A tyrosine on one of the target's helices lay at the center of the binding site, with small alanines and a glutamate nearby. The target was a GGDEF domain-containing protein from Gammaproteobacteria, and the binder was a nanobody (VHH) of 117 residues. Every structure and outcome described here was computed, and none was measured.

Target sequence: LFQFLERLLAEKAGKSPVAVLMLDLDRFKPINDQHGHPAGDAVLYAIAERLSACVSQDDTVARMGGDEFPLLLPSQGDREIALKRAIQVAELILGRLARPFPLEGREFFVTASIGVALS

Starting nanobody: QVQLQESGGGLVQAGGSLRLSCAASGSTSGIFRYGWYRQAPGKQRELVAVILLTTPTYADSVKGRFTISRDNAKNTVYLQMDSLRPEDTAVYYCNAKALGETLTKYWGQGTQVTVSS

Here is the predicted structure of the unmutated complex.
């Protein structure tokens, strides 16, 4: 688990700070259990689409396991700038995920927790 | 890696129809989203249509006139453009998003569509 994240950080960080957002989906397993894996996959891809809209092309959206998304936000500035942007992106993500996911005539609701760290 | 190749562009009269194709090759199994974008001279590239898995979504300016579809057996996405207008003139780009360990975006080289009055 941490080896995967360490590999991605090594590819991005160089000597500049990289902010890491660890997004963890709440209660995602019940979607698979209640509606099947194709529905869970559809929700997961819809989440990935929303995440990609919240970040820049220099950022990385990654996936670990079925319900965790690390996001890597490289910085051109110092640690204070990197942290400020990371918090802004995290707040944007939570706002975007709070809206329902309308998939195939149903609405799915997903909540998430985000941890923020600097490399 | 994924390569995208657009085809089907050309010159067409207003009111006419055109069908664009975008063939995907390479590591295509992780692609979950295709999109068509366009860029007219002097304007920003804008989204035209997206198909997320099997669900299409359209820009308001093309809704009812354009249809996006995909053929998974051929790894190809299509944009059927009907009732074309001169303002649809642009270079049309195919875009794909794939999710492996990371989310990766791919772009085609573009195909010119010119709608004459």
């Amino acid at each position: 688990l941490f080896q995967f994240l360490e590999r991605l950080l090594a590819e991005k960080a160089g000597k500049s700070p990289v902010a890491v957002l660890m997004l963890d989906l709440d209660r995602f397993k019940p979607i698979n259990d209640q509606h099947g894996h194709p529905a869970g996959d559809a929700v997961l891809y819809a989440i990935a689409e929303r995440l990609s809209a919240c970040v820049s092309q220099d950022d990385t959206v990654a996936r670990m396991g079925g319900d965790e998304f690390p996001l890597l936000l490289p910085s051109q500035g110092d640690r204070e700038i990197a942290l400020k942007r990371a918090i802004q992106v995290a707040e944007l993500i939570l706002g975007r995920l709070a809206r329902p996911f309308p998939l195939e005539g149903r609405e799915f609701f997903v909540t998430a927790s985000i941890g923020v760290a600097l490399s | 890696q994924v390569q995208l190749q657009e085809s089907g562009g050309g010159l067409v009269q207003a009111g006419g129809s055109l069908r664009l194709s975008c063939a995907a090759s390479g590591s295509t199994s992780g692609i979950f989203r295709y999109g068509w974008y366009r860029q007219a001279p002097g304007k920003q590239r804008e989204l035209v249509a997206v198909i997320l898995l099997t669900t299409p979504t359209y820009a308001d300016s093309v809704k009812g006139r354009f249809t996006i579809s995909r053929d998974n057996a051929k790894n190809t996405v299509y944009l059927q453009m009907d009732s074309l207008r001169p303002e649809d003139t642009a270079v049309y780009y195919c875009n794909a998003k794939a999710l492996g360990e990371t989310l990766t975006k791919y772009w085609g080289q573009g195909t010119q569509v010119t709608v004459s009055s």

Residues were numbered sequentially along each chain, without an antibody numbering scheme. In the starting model, the nanobody's F32 (CDR1) rested on the target tyrosine, Y45, while its R33 formed a salt bridge with target E49. CDR2 contributed L52 and L53, and CDR3 contributed K97, L99, E101, T102 and L103, reaching as far as a target loop spanning T60 to R63. Each variant carried one swap in the nanobody and was compared with its parent, the best design up to that point.

The E101→L variant ranked far worse than the starting design. In the parent, E101 lay against target F4, formed a salt bridge with R7 and shared a backbone hydrogen bond with R63. Leucine removed the charge and placed a branch in the side chain. The variant could not be positioned reliably, so the effects of charge and shape could not be separated.

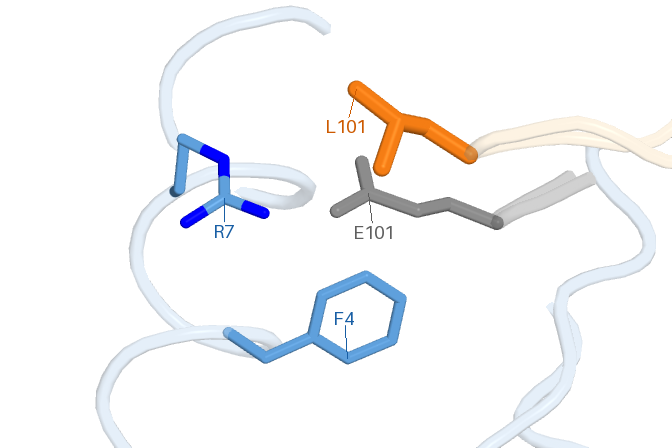
E101→L overlaid on the parent's pose near target F4 and R7, with the old side chain in gray, the new one in orange and target residues in blue. Dashes in these pictures mark polar contacts in a single prediction; the text goes by what most predictions agree on, which may be fewer bonds.

Swapping L99→I was predicted to destabilize the complex. The leucine had been in contact with target Y45 and R63, between the helix and the loop, and the isoleucine variant gave no dependable binding geometry. Because the two residues are isomers, the loss suggested a sensitivity to shape: isoleucine branches closer to the backbone.

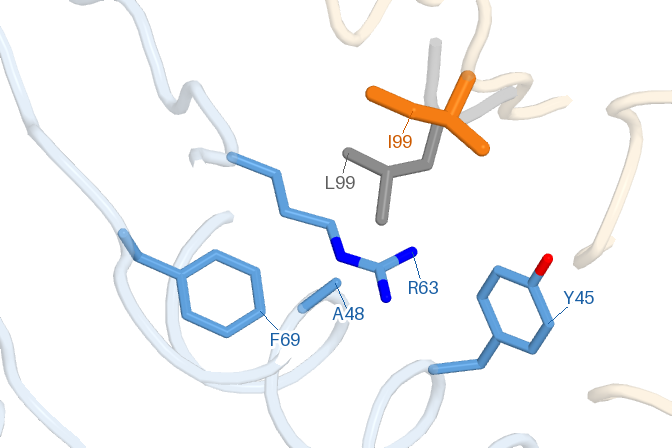
L99→I overlaid on the parent's pose, with target Y45, A48, R63 and F69.

F32→V was far inferior by the score. Phenylalanine had offered a broad, flat face to target Y45, whereas valine is short and has no ring. No trustworthy arrangement of the complex emerged, plausibly because valine could not reproduce that packing.

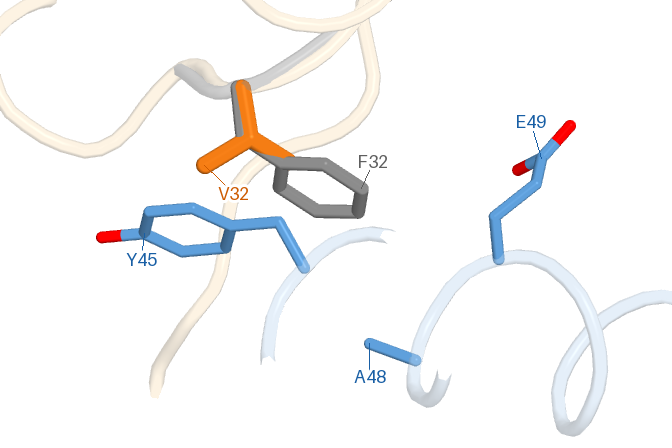
F32→V superimposed on the parent's pose beside target Y45, A48 and E49.

With L103→E, the design ranked lower. The nanobody's L103 had sat against target A48, S52 and V61, with a backbone hydrogen bond to V61. The variant's placement was uncertain, but a carboxylate would be expected to pay a desolvation cost on this small, largely nonpolar patch.

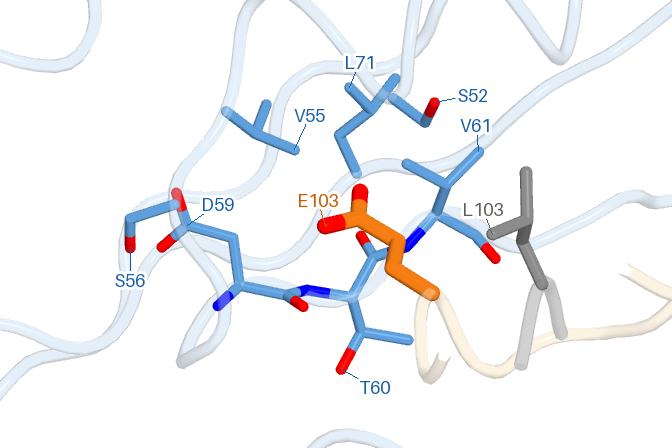
L103→E laid onto the parent's pose, with target residues including S52, D59, T60 and V61.

At the same position, L103→Y ranked much lower than the parent. The model again failed to settle on a reliable complex. Tyrosine is uncharged but considerably bulkier than leucine, and its rigid ring may not have fitted between target A48 and V61.

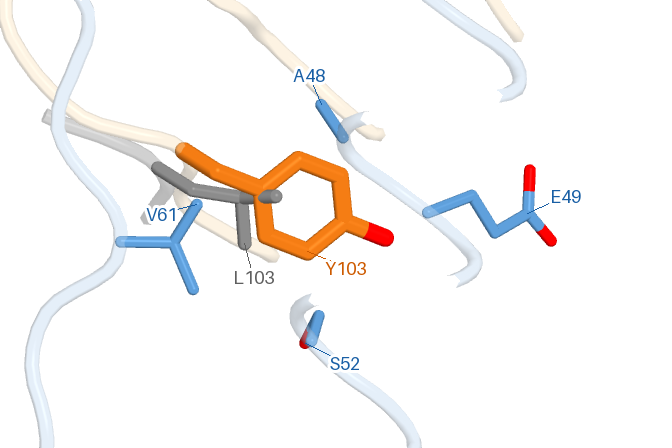
L103→Y shown with target A48, E49, S52 and V61.

The F32→L swap was predicted to destabilize the complex greatly. Leucine is larger than valine and still hydrophobic, yet it too left the nanobody without a well-defined position. Hydrophobicity alone therefore seemed insufficient to replace the phenyl ring against target Y45.

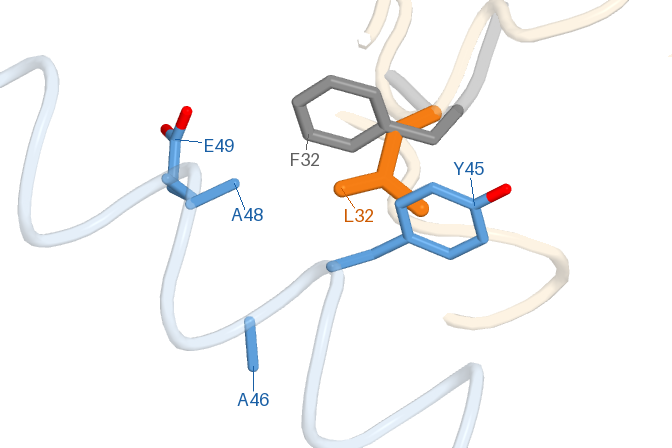
F32→L overlaid on the parent's pose near target Y45, A46, A48 and E49.

K105→N left the ranking essentially unchanged. This CDR3 lysine had only grazed target S52, and the asparagine made no persistent contact with the target. The position appeared to be peripheral, and the parent was retained.

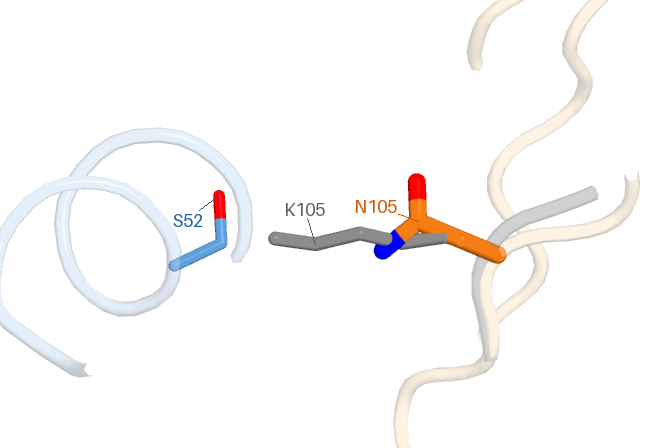
K105→N shown next to target S52.

The variant carrying L103→W ranked far worse. It yielded no credible binding geometry to compare with leucine's fit against target A48, S52 and V61. Taken with the glutamate and tyrosine results, this suggested a pocket suited to a nonpolar side chain of moderate size.

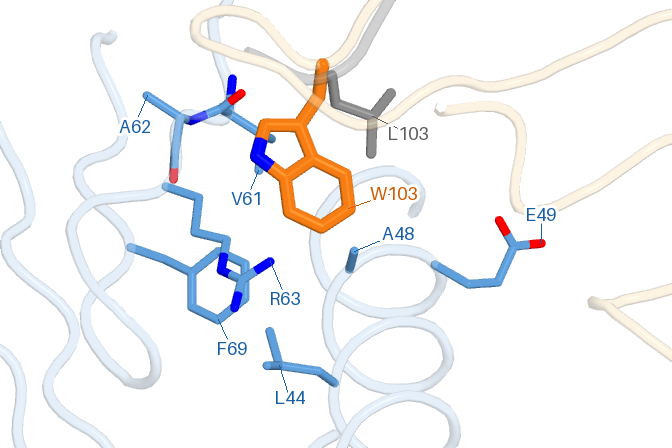
L103→W superimposed on the parent's pose, with target residues including A48, V61, R63 and F69.

By the score, F32→Y was greatly inferior. The swap kept the ring that had met target Y45 and added only a hydroxyl, yet the complex could no longer be modelled with confidence. The hydroxyl may have lacked room or a hydrogen-bonding partner, although no contacts were available to test either idea.

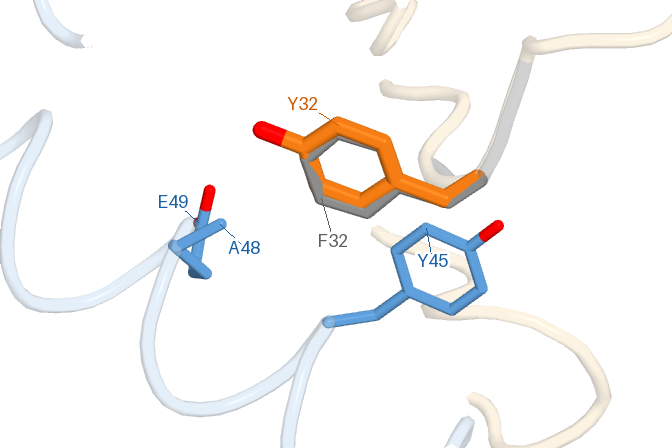
F32→Y laid onto the parent's pose beside target Y45, A48 and E49.

L52→F was predicted to stabilize the complex. Leucine at this CDR2 position had touched only target A46, whereas phenylalanine also reached Y45 and the target's own L103, a strand residue. Elsewhere, the nanobody's K97 gained packing against target E49, and its L99 against A48. The larger ring probably covered nonpolar surface that leucine had left open. This variant became the parent.

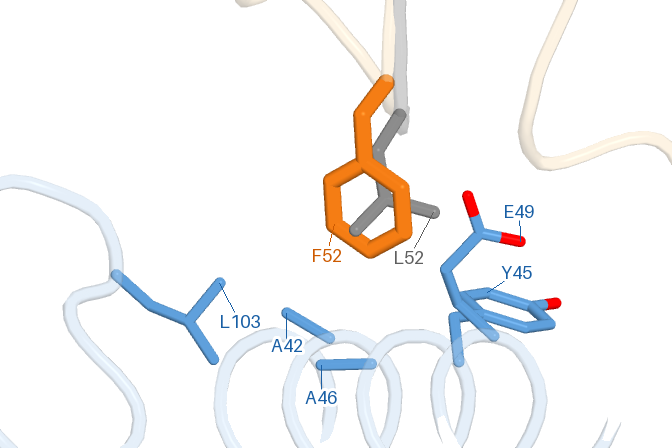
L52→F shown with target A42, Y45, A46, E49 and L103.

Added to that parent, K97→L ranked higher. Lysine had packed against target E49, formed a salt bridge with it and made a hydrogen bond to S52. Leucine kept only the packing, while the nanobody's F32 gained contact with target A48 and its F52 with E49. Exposed polar bonds often yield little once desolvation is paid for, and R33 still supplied a countercharge for E49, so closer nonpolar packing may have outweighed the loss. The design with both L52→F and K97→L was carried forward as the parent.

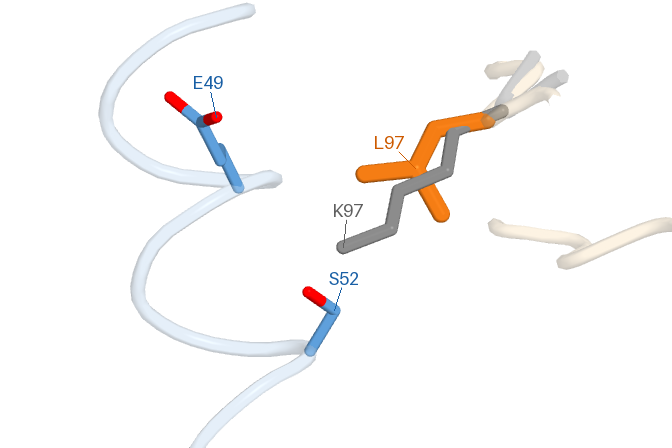
K97→L shown with target E49 and S52.

The F52→V variant ranked far lower. The parent's ring spanned target Y45, A46 and E49, but valine merely brushed E49. The order of phenylalanine above leucine, and the steep fall with valine, were consistent with a need for enough length and surface to cover the helix.

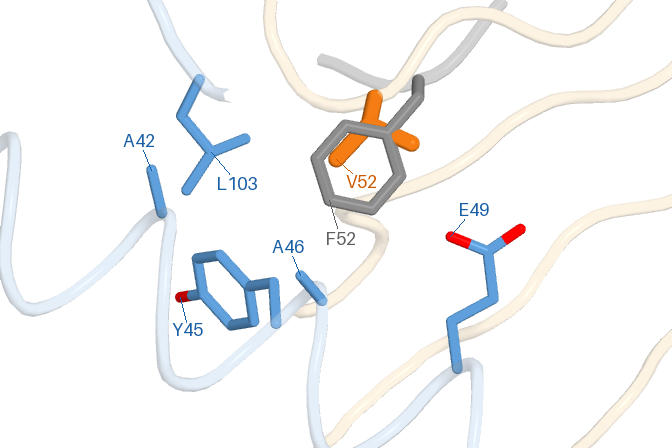
F52→V shown with target A42, Y45, A46, E49 and L103.

E101→M scored about level with the parent and was not adopted. Methionine gave up the salt bridge to target R7 but preserved the packing on F4 and the backbone hydrogen bond to R63. The charge thus appeared dispensable. The earlier result with leucine may instead have reflected its branched shape, although that swap was made in a different parent.

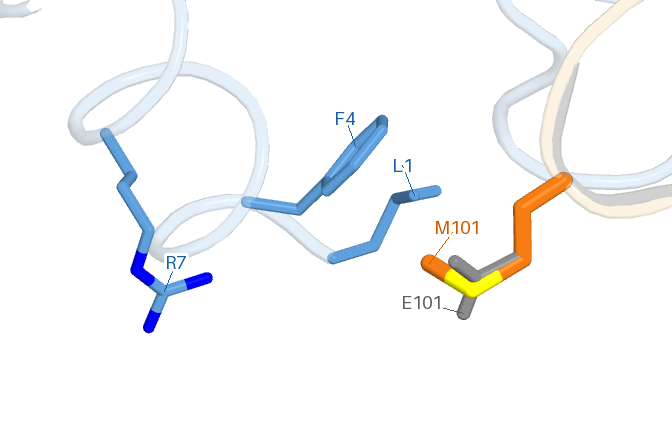
E101→M shown near target L1, F4 and R7.

For L99→F, the prediction was a less stable complex. Leucine in this parent contacted target Y45, A48 and R63. Phenylalanine kept A48 and R63 and reached V61, A62 and F69, but lost Y45. The ring seemed to have turned toward the loop at the expense of the central tyrosine, and its wider contacts did not compensate. As with isoleucine, the result pointed to a specific fit for leucine.

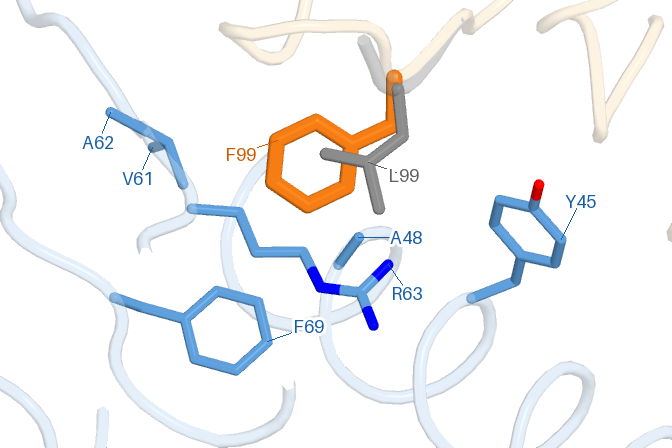
L99→F shown with target Y45, A48, V61, A62, R63 and F69.

F32→W ranked much worse than the parent. Phenylalanine now lay against target Y45, A48 and E49; tryptophan kept the first two and met E49 through a hydrogen bond instead. The nanobody's L97 lost its packing on E49, while its T102 picked up target L8. The larger indole may have disturbed the packing around the glutamate, though these modest changes did not fully explain so large a drop.

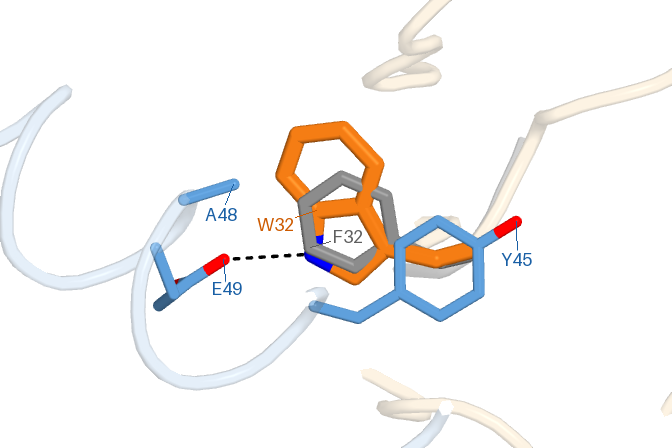
F32→W shown with target Y45, A48 and E49.

Shortening a CDR2 side chain with L53→V gave a design inferior by the score. Leucine had covered target A42 and Y45, whereas valine lost A42 and only skimmed Y45. The nanobody's F32 also lost its contact with target A48. Valine was probably too short to complete the nonpolar cover around the tyrosine.

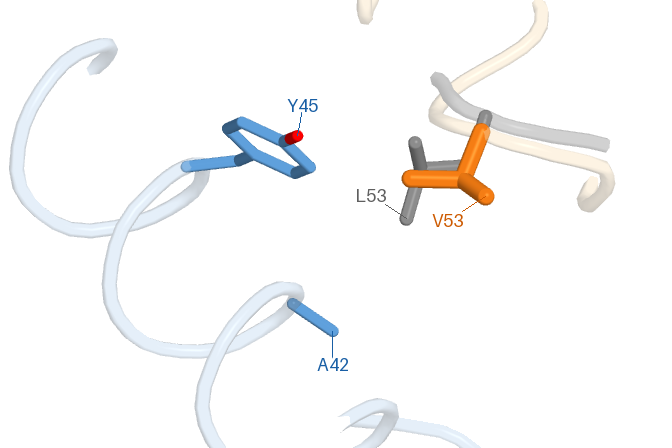
L53→V shown with target A42 and Y45.

The T102→I swap made no appreciable difference to the ranking. Threonine in this parent rested on target T60 and A62, and isoleucine kept both while extending to L8. The added nonpolar contact brought no evident benefit, and the threonine hydroxyl did not seem to be required. The parent was kept.

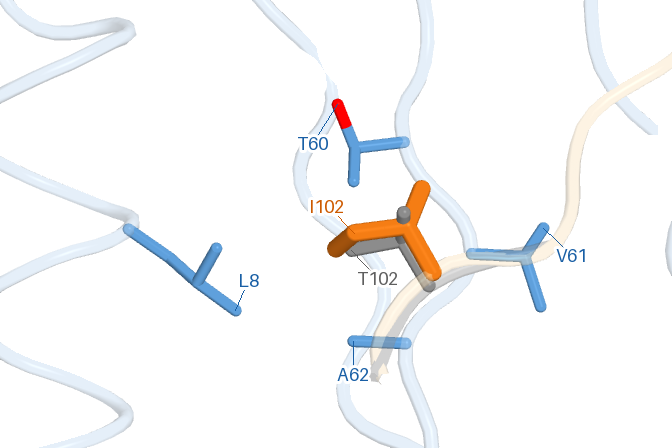
T102→I shown with target L8, T60, V61 and A62.

T102→V ranked about the same as the parent. Valine, which resembles threonine in shape, retained target T60 and A62 and added L8, while the nanobody's F32 lost contact with target A48. The position appeared tolerant of these β-branched side chains, polar or not, and threonine stayed in place.

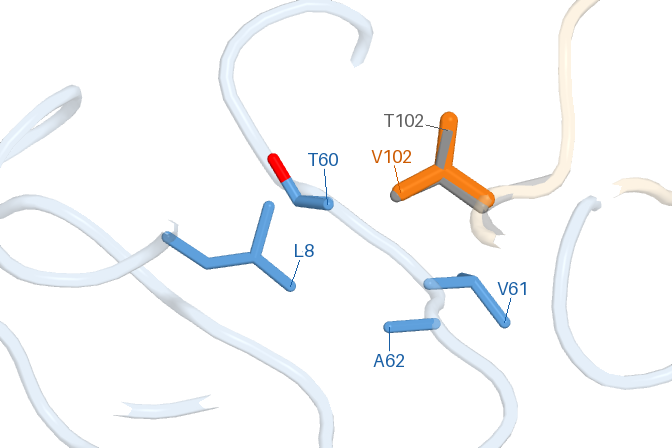
T102→V shown with target L8, T60, V61 and A62.

The best design overall carried L52→F and K97→L. It ranked far better than the starting nanobody, and its predicted interface was of moderate confidence.

Final nanobody: QVQLQESGGGLVQAGGSLRLSCAASGSTSGIFRYGWYRQAPGKQRELVAVIFLTTPTYADSVKGRFTISRDNAKNTVYLQMDSLRPEDTAVYYCNALALGETLTKYWGQGTQVTVSS

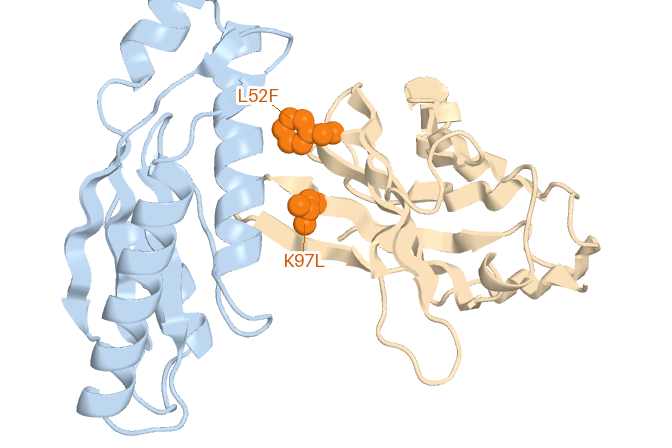
The whole final complex, with the target in pale blue, the nanobody in pale orange and the side chains changed by L52→F and K97→L as orange spheres.

Overall, the predictions favored a closely fitted, nonpolar cover over the target helix bearing Y45, A46, A48 and E49. On the nanobody, position 32 called for phenylalanine, since the smaller, larger and hydroxylated replacements all ranked far lower. Phenylalanine was also preferred at position 52, and leucine at 53 and 99, completing the group around target Y45. Beside target E49, leucine was favored over lysine at position 97, with the salt bridge from the nanobody's R33 left intact and untested. Position 103 favored leucine against target A48, S52 and V61, and the nanobody's backbone hydrogen bonds to target V61 and R63 persisted in the best design.

The margins allowed more freedom: nanobody position 101 accepted unbranched glutamate or methionine, 102 accepted threonine, valine or isoleucine, and 105 accepted lysine or asparagine. The predictions argued against shortening positions 32, 52 or 53, placing a large ring or a negative charge at 103, using isoleucine or phenylalanine at 99, and using leucine at 101. They also gave no support to adding contacts at the expense of the fit around target Y45.